Redesigning a minibinder against FliS

The target is the flagellar secretion chaperone FliS from a Bacillota bacterium.

Target sequence: MKMMPNPYAQYRQTQVQTAAPEQLIVMLYDGVIKFGLKAKECIANRDMAGANAALIRVQDIISELQLSINDEAGEIAQQLRSLYDYFYRRALDANLAKDVAIIDEIVNMVRDLRSTWVEAIMLARRQAGAADGNC

Starting binder: SERLRQLAENARPGIRLLRRLGIIDDDQFRRLERRLEEAFRLVDAGAPDRVVERVLERFFEEAQEAVR

Structure prediction before any mutation:
């Protein structure tokens, strides 16, 4: 039996039982990336109203991620809460300054989290399918 | 099975959230909703888990494309 070294996999298993499904979390991360990249495009085109609207979407999605945290998951839930609070503050900073570098910081960190969640989902699917297809 | 029913039940508020946040539009939301209705009908009819899983896989693939 393969031990899962990914703490997000343990958190995801708890969350499936009590809160949002794992695919929704990945799609919320995709939303952050989508509107982050949109904000960069708007800034490059000097469309500051469009940049503001896109970064407000990023902030709204981060708020939903904060609400999705299952506090029963202990230490990992607190780490996610601290991280999402940081993302929210940085999104505010990026919007005030129209600073592409801050947007890149958020997008890159969210891509890393997304990859971690996708890996955790794939492990869970292998475990669920062990009798069928796991060699 | 109960696991697949729970997965499908959790997905409905999920696509409503994606719509509310502007991540998907009304047409995408309606298509995804119809996919979930199909999955619920199959679960209620006692379809094999494999059949239900295939419909849910399609649902999530379509949701991921819609988000992009």
């Amino acid at each position: 039996m393969k031990m899962m070294p990914n703490p997000y996999a343990q958190y995801r298993q708890t969350q499936v039982q009590t809160a949002a499904p794992e695919q929704l979390i990945v799609m919320l991360y995709d939303g952050v990336i989508k509107f982050g990249l949109k904000a960069k495009e708007c800034i490059a085109n000097r469309d500051m109203a469009g940049a503001n609207a896109a970064l407000i979407r990023v902030q709204d999605i981060i708020s939903e991620l904060q609400l999705s945290i299952n506090d029963e998951a202990g230490e990992i839930a607190q780490q996610l809460r601290s991280l999402y609070d940081y993302f929210y503050r940085r999104a505010l900073d990026a919007n005030l300054a129209k600073d592409v570098a801050i947007i890149d910081e958020i997008v890159n960190m969210v891509r890393d989290l997304r990859s971690t969640w996708v890996e955790a989902i794939m492990l869970a699917r292998r475990q669920a399918g062990a009798a069928d297809g796991n060699c | 099975s109960e696991r697949l029913r729970q997965l499908a039940e959790n997905a409905r508020p999920g696509i409503r959230l994606l719509r509310r946040l502007g991540i998907i539009d009304d047409d995408q939301f309606r298509r995804l909703e119809r996919r979930l209705e199909e999955a619920f009908r199959l679960v209620d009819a006692g379809a094999p888990d494999r059949v239900v899983e295939r419909v849910l896989e399609r649902f999530f693939e379509e949701a991921q494309e819609a988000v992009r």

All structures and changes in binding described here are predictions, not measurements.

The first round puts valine in place of the binder's Leu21, and the predicted grip on the target is far looser. Leu21, in helix 1, lies against the target's Asp60, Ile61 and Glu64 and makes a backbone hydrogen bond with its Arg57. The variant has no reliable pose, but valine, shorter and branched next to the backbone, probably cannot fill the same space. The starting design remains the parent, on which new substitutions are made.

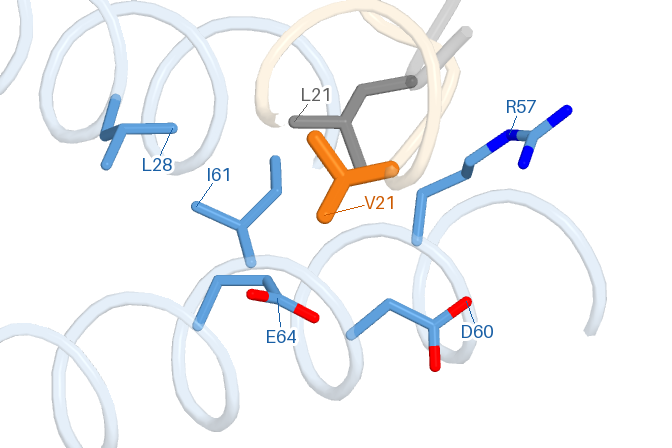
Valine (orange) in place of Leu21 (gray), with target residues including Asp60, Ile61 and Glu64 in blue. Only one of the repeated predictions is pictured each time, with dashes for its possible hydrogen bonds; only those that persist from model to model count as bonds in the text.

With lysine in place of Leu17 and isoleucine in place of Val67, predicted affinity decreases. Leu17, in helix 1, rests on the target's Glu64. Val67, in helix 3, meets the target's Met27 and Asp30 and has a backbone hydrogen bond with its Lys34. The variant cannot be placed with confidence, and either substitution could be responsible. Both are dropped.

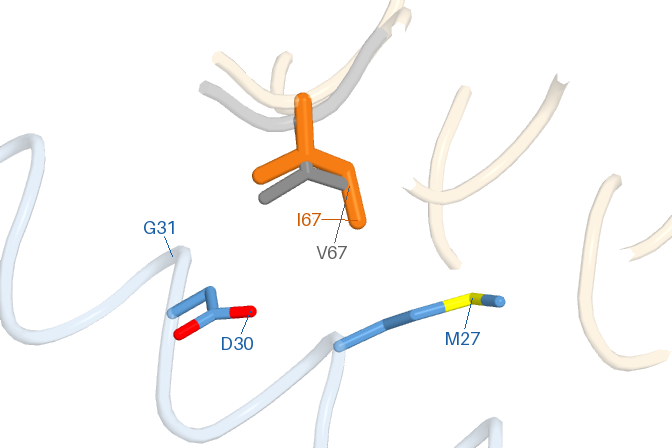
Isoleucine in place of Val67, with the target's Met27, Asp30 and Gly31.

Next come glutamate in place of Asn10 and lysine in place of Arg20, which the model suggests enhance recognition of the target. Both sit in helix 1. Asn10 lies against the target's Pro21, whereas glutamate only grazes its Ala20. Arg20 brushes the target's Arg57 and Glu64, and lysine just Arg57. These faint contacts do not explain the gain, but the pair goes into the new parent.

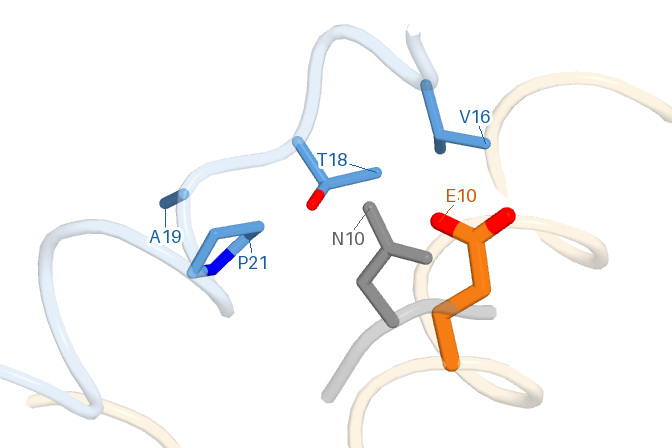
Glutamate in place of Asn10, with the target's Val16, Thr18, Ala19 and Pro21.

Arginine in place of Gln64, in helix 3, leaves the modelled binder about as sticky as its parent. Glutamine skims the target's Gln23 and Met27, while arginine forms a hydrogen bond with Gln23. A new hydrogen bond need not pay, since polar groups give up bonds to water to make it. The parent is unchanged.

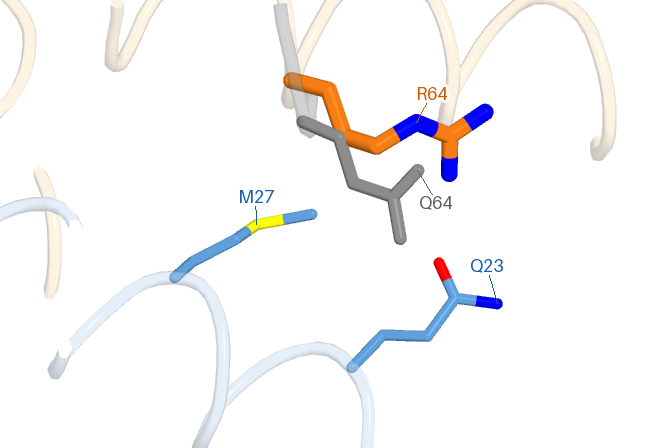
Arginine in place of Gln64, with the target's Gln23 and Met27.

For phenylalanine in place of Leu18, the computed binding outlook is strongly negative. This helix 1 leucine nestles against the target's Leu24 and Met27, and the variant finds no convincing pose. The patch is hydrophobic, but a broad, rigid ring may be the wrong shape for it. Leucine stays.

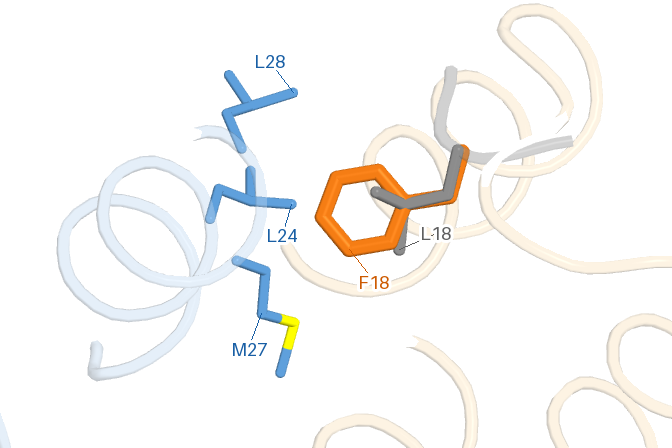
Phenylalanine in place of Leu18, with the target's Leu24, Met27 and Leu28.

Histidine in place of Gln64 tightens the predicted grip. Where glutamine makes only glancing contact, histidine hydrogen-bonds to the target's Gln23 and lies against its Val26 and Met27. Arginine also bonds to Gln23, without benefit, so the ring's added packing is the likelier advantage. Elsewhere, the binder's Leu7 gains contact with the target's Val16, Ala19 and Ala20, which may contribute. This variant becomes the parent.

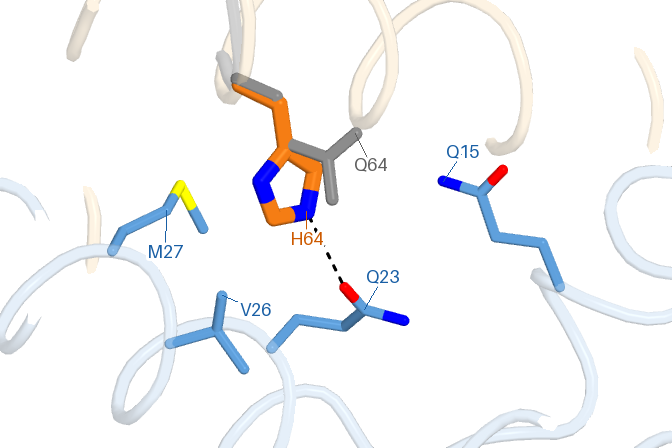
Histidine in place of Gln64, with the old binder laid onto the new pose beside the target's Gln23, Val26 and Met27.

With alanine in place of Glu10, predicted affinity falls sharply. In the current parent, Glu10 rests on the target's Pro21. Alanine makes no lasting contact, and the binder's Leu7 loses the target's Val16 and Ala20 while the binder's Ile23 loses the target's Leu28. A longer side chain here may help seat helix 1, so glutamate is kept.

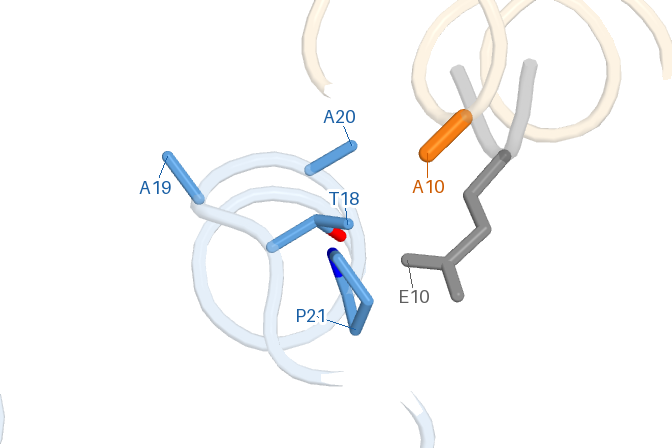
Alanine in place of Glu10, with the target's Thr18, Ala19, Ala20 and Pro21.

Alanine in place of Val67, the model suggests, improves recognition. Valine touches the target's Met27 and Asp30, but in this parent lacks the backbone hydrogen bond with its Lys34. Alanine keeps Met27, gives up Asp30 and restores that bond, perhaps because a small side chain lets the end of helix 3 settle closer. The gain comes even though the binder's Leu7 loses its contacts with the target's Val16, Ala19 and Ala20. Ala67 is carried forward.

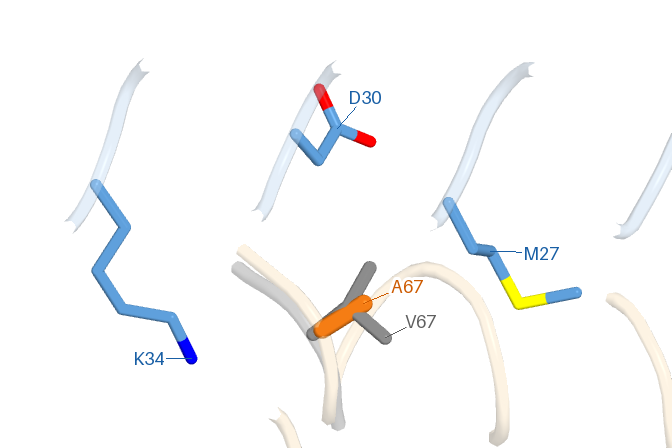
Alanine in place of Val67, with the target's Met27, Asp30 and Lys34.

Methionine in place of Leu18 makes the modelled binder much less sticky. Methionine still meets the target's Met27 but trades its Leu24 for Leu28. Taken with the phenylalanine round, this suggests that the site needs leucine's particular shape as well as its hydrophobicity. The parent stands.

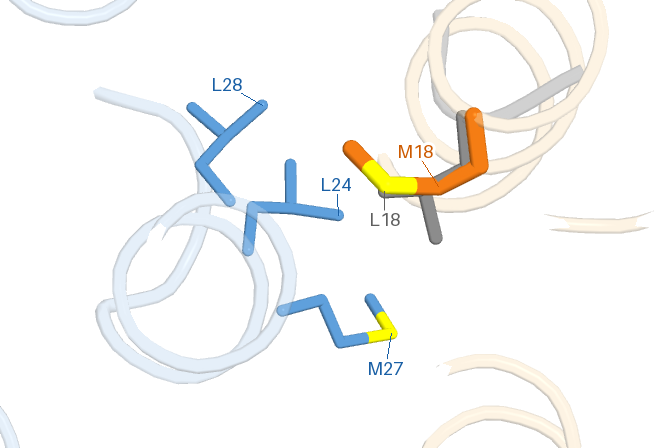
Methionine in place of Leu18, with the target's Leu24, Met27 and Leu28.

The next round combines isoleucine in place of Leu17, leucine in place of Ile23 and tyrosine in place of Arg68, and its predicted binding outlook is far poorer. In the parent, Leu17 touches the target's Glu64. Ile23, in a loop, fits against the target's Leu28, Gly31 and Ile61, with a backbone hydrogen bond to its Lys34. The terminal Arg68 sits near a like charge, the target's Arg114. Tyrosine would remove that repulsion, yet no dependable pose emerges, and the loss cannot be assigned to one substitution. None is kept.

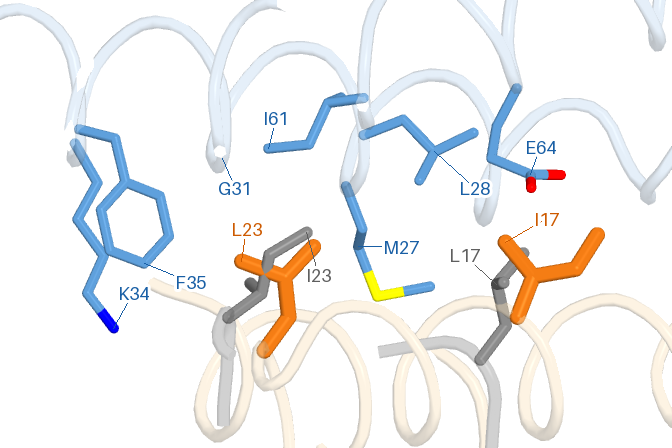
Leucine in place of Ile23 and isoleucine in place of Leu17, with the target's Leu28, Gly31, Lys34, Ile61 and Glu64.

Isoleucine in place of Leu21 greatly loosens the predicted grip. Leucine's fit against the target's Asp60, Ile61 and Glu64 gives way to an uncertain pose. Isoleucine matches leucine in size but branches next to the backbone, as valine does, so branching may explain both results. Leu21 remains.

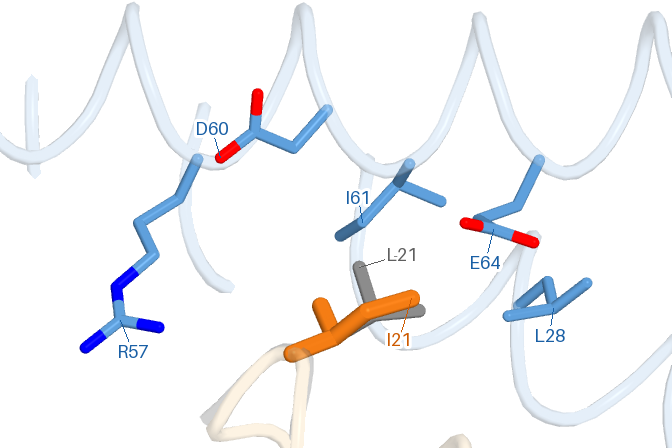
Isoleucine in place of Leu21, with the target's Arg57, Asp60, Ile61 and Glu64.

With glutamate in place of Ala67, computed affinity drops steeply. Alanine lies against the target's Met27 and has the backbone bond with its Lys34, while the variant has no trustworthy placement. Glutamate may be too large here, and its charge may be repelled by the target's nearby Asp30. Alanine is retained.

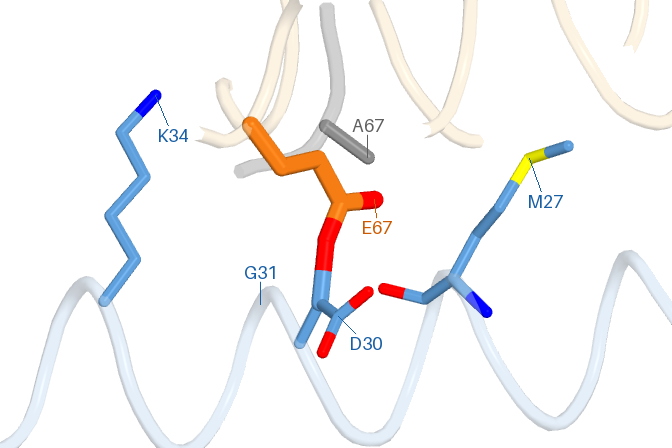
Glutamate in place of Ala67, with the target's Met27, Asp30, Gly31 and Lys34.

Threonine in place of Leu7, alanine in place of Pro13 and leucine in place of Phe60 together enhance recognition, according to the model. In helix 1, Thr7 meets the target's Thr18, where Leu7 has no stable contact. Neither residue at position 13 steadily touches the target, though alanine generally suits a helix better than proline. In helix 3, Phe60 rests only on the target's Gln23, whereas leucine also reaches its Gln17, Thr18 and Ala19. The wider packing plausibly helps, but no substitution is tested alone. All three enter the parent.

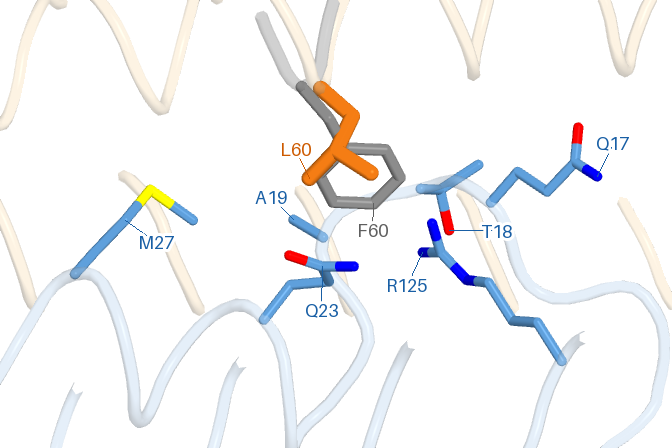
Leucine in place of Phe60, with the target's Gln17, Thr18, Ala19 and Gln23.

Valine in place of Ile23 is predicted to make the binder neither noticeably more nor less sticky. Valine loses the target's Leu28 but preserves the contacts with its Gly31 and Ile61 and the backbone bond with its Lys34. Reaching Leu28 from this loop therefore seems dispensable. The parent keeps isoleucine.

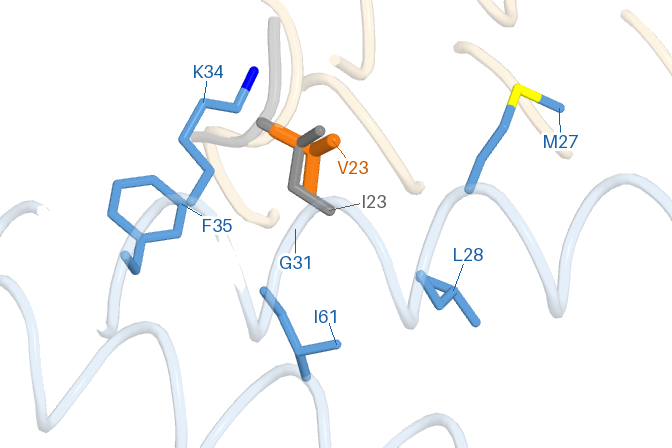
Valine in place of Ile23, with the target's Leu28, Gly31, Lys34 and Ile61.

For glutamine in place of Lys20, asparagine in place of Leu21 and glycine in place of Ala67, the expected effect on binding is strongly negative. In the parent, Lys20 now makes the backbone bond with the target's Arg57, Leu21 covers the target's Asp60, Ile61 and Glu64, and Ala67 meets the target's Met27 and Lys34. The variant has no reliable pose. Losing Leu21 is a reasonable suspect given earlier rounds, but flexible glycine could also fray helix 3. All three are discarded.

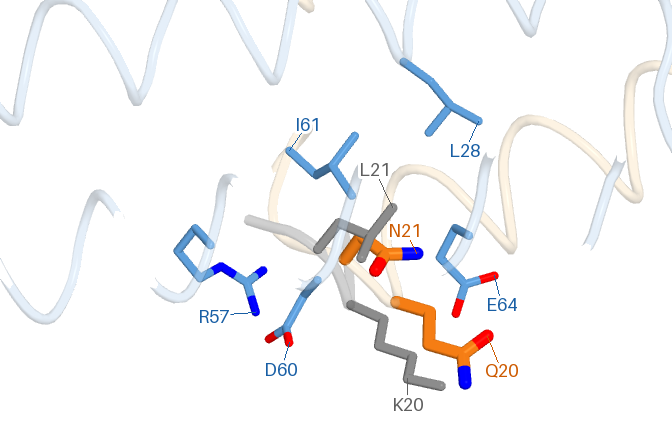
Asparagine in place of Leu21 and glutamine in place of Lys20, with the target's Arg57, Asp60, Ile61 and Glu64.

With phenylalanine in place of Leu60, leucine in place of Ala63 and alanine in place of His64, the predicted grip is far looser. These helix 3 positions cover the target's Gln17, Thr18, Ala19, Gln23, Val26 and Met27, and the variant cannot be confidently positioned. Leucine at 63 may crowd the target's Met27, alanine cannot supply histidine's side-chain hydrogen bond, and phenylalanine may forfeit Leu60's wider contacts. These effects cannot be separated, and the parent stands.

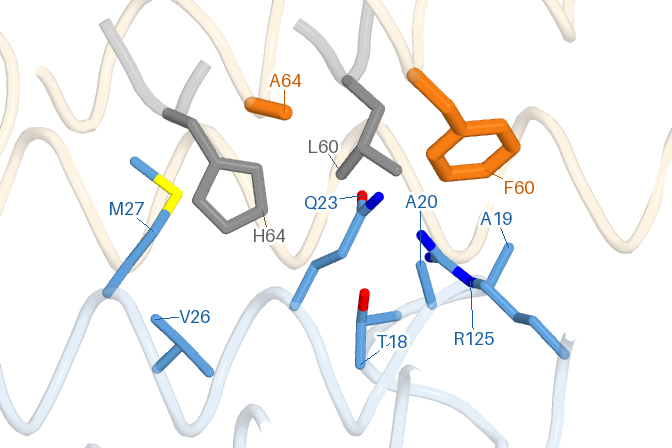
Phenylalanine in place of Leu60 and alanine in place of His64, with the target's Thr18, Ala19, Gln23, Val26 and Met27.

The best design carries Thr7, Glu10, Ala13, Lys20, Leu60, His64 and Ala67. It has a confidently modelled interface and is predicted to bind far better than the starting design.

Final binder: SERLRQTAEEARAGIRLLRKLGIIDDDQFRRLERRLEEAFRLVDAGAPDRVVERVLERFLEEAHEAAR

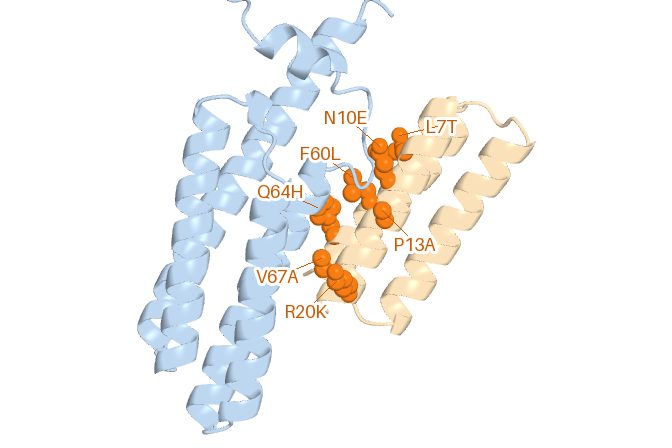
The whole final complex, with the target pale blue, the binder pale orange and side chains that differ from the start as orange spheres.

Against FliS, the predictions favor closely fitted hydrophobic side chains around the target's Leu24, Met27 and Ile61. On the binder, that means leucine at 18 and 21, and isoleucine or valine at loop position 23. They also prefer glutamate to alanine at 10. In helix 3 they favor histidine at 64, which both packs and hydrogen-bonds, and a small alanine at 67, with a backbone bond to the target's Lys34. The binder's Thr7, Leu17, Lys20, Leu60 and Ala63 also contribute contacts, though they are tested only in combinations. The predictions argue against valine or isoleucine at 21, phenylalanine or methionine at 18, and glutamate at 67, beside the target's Asp30.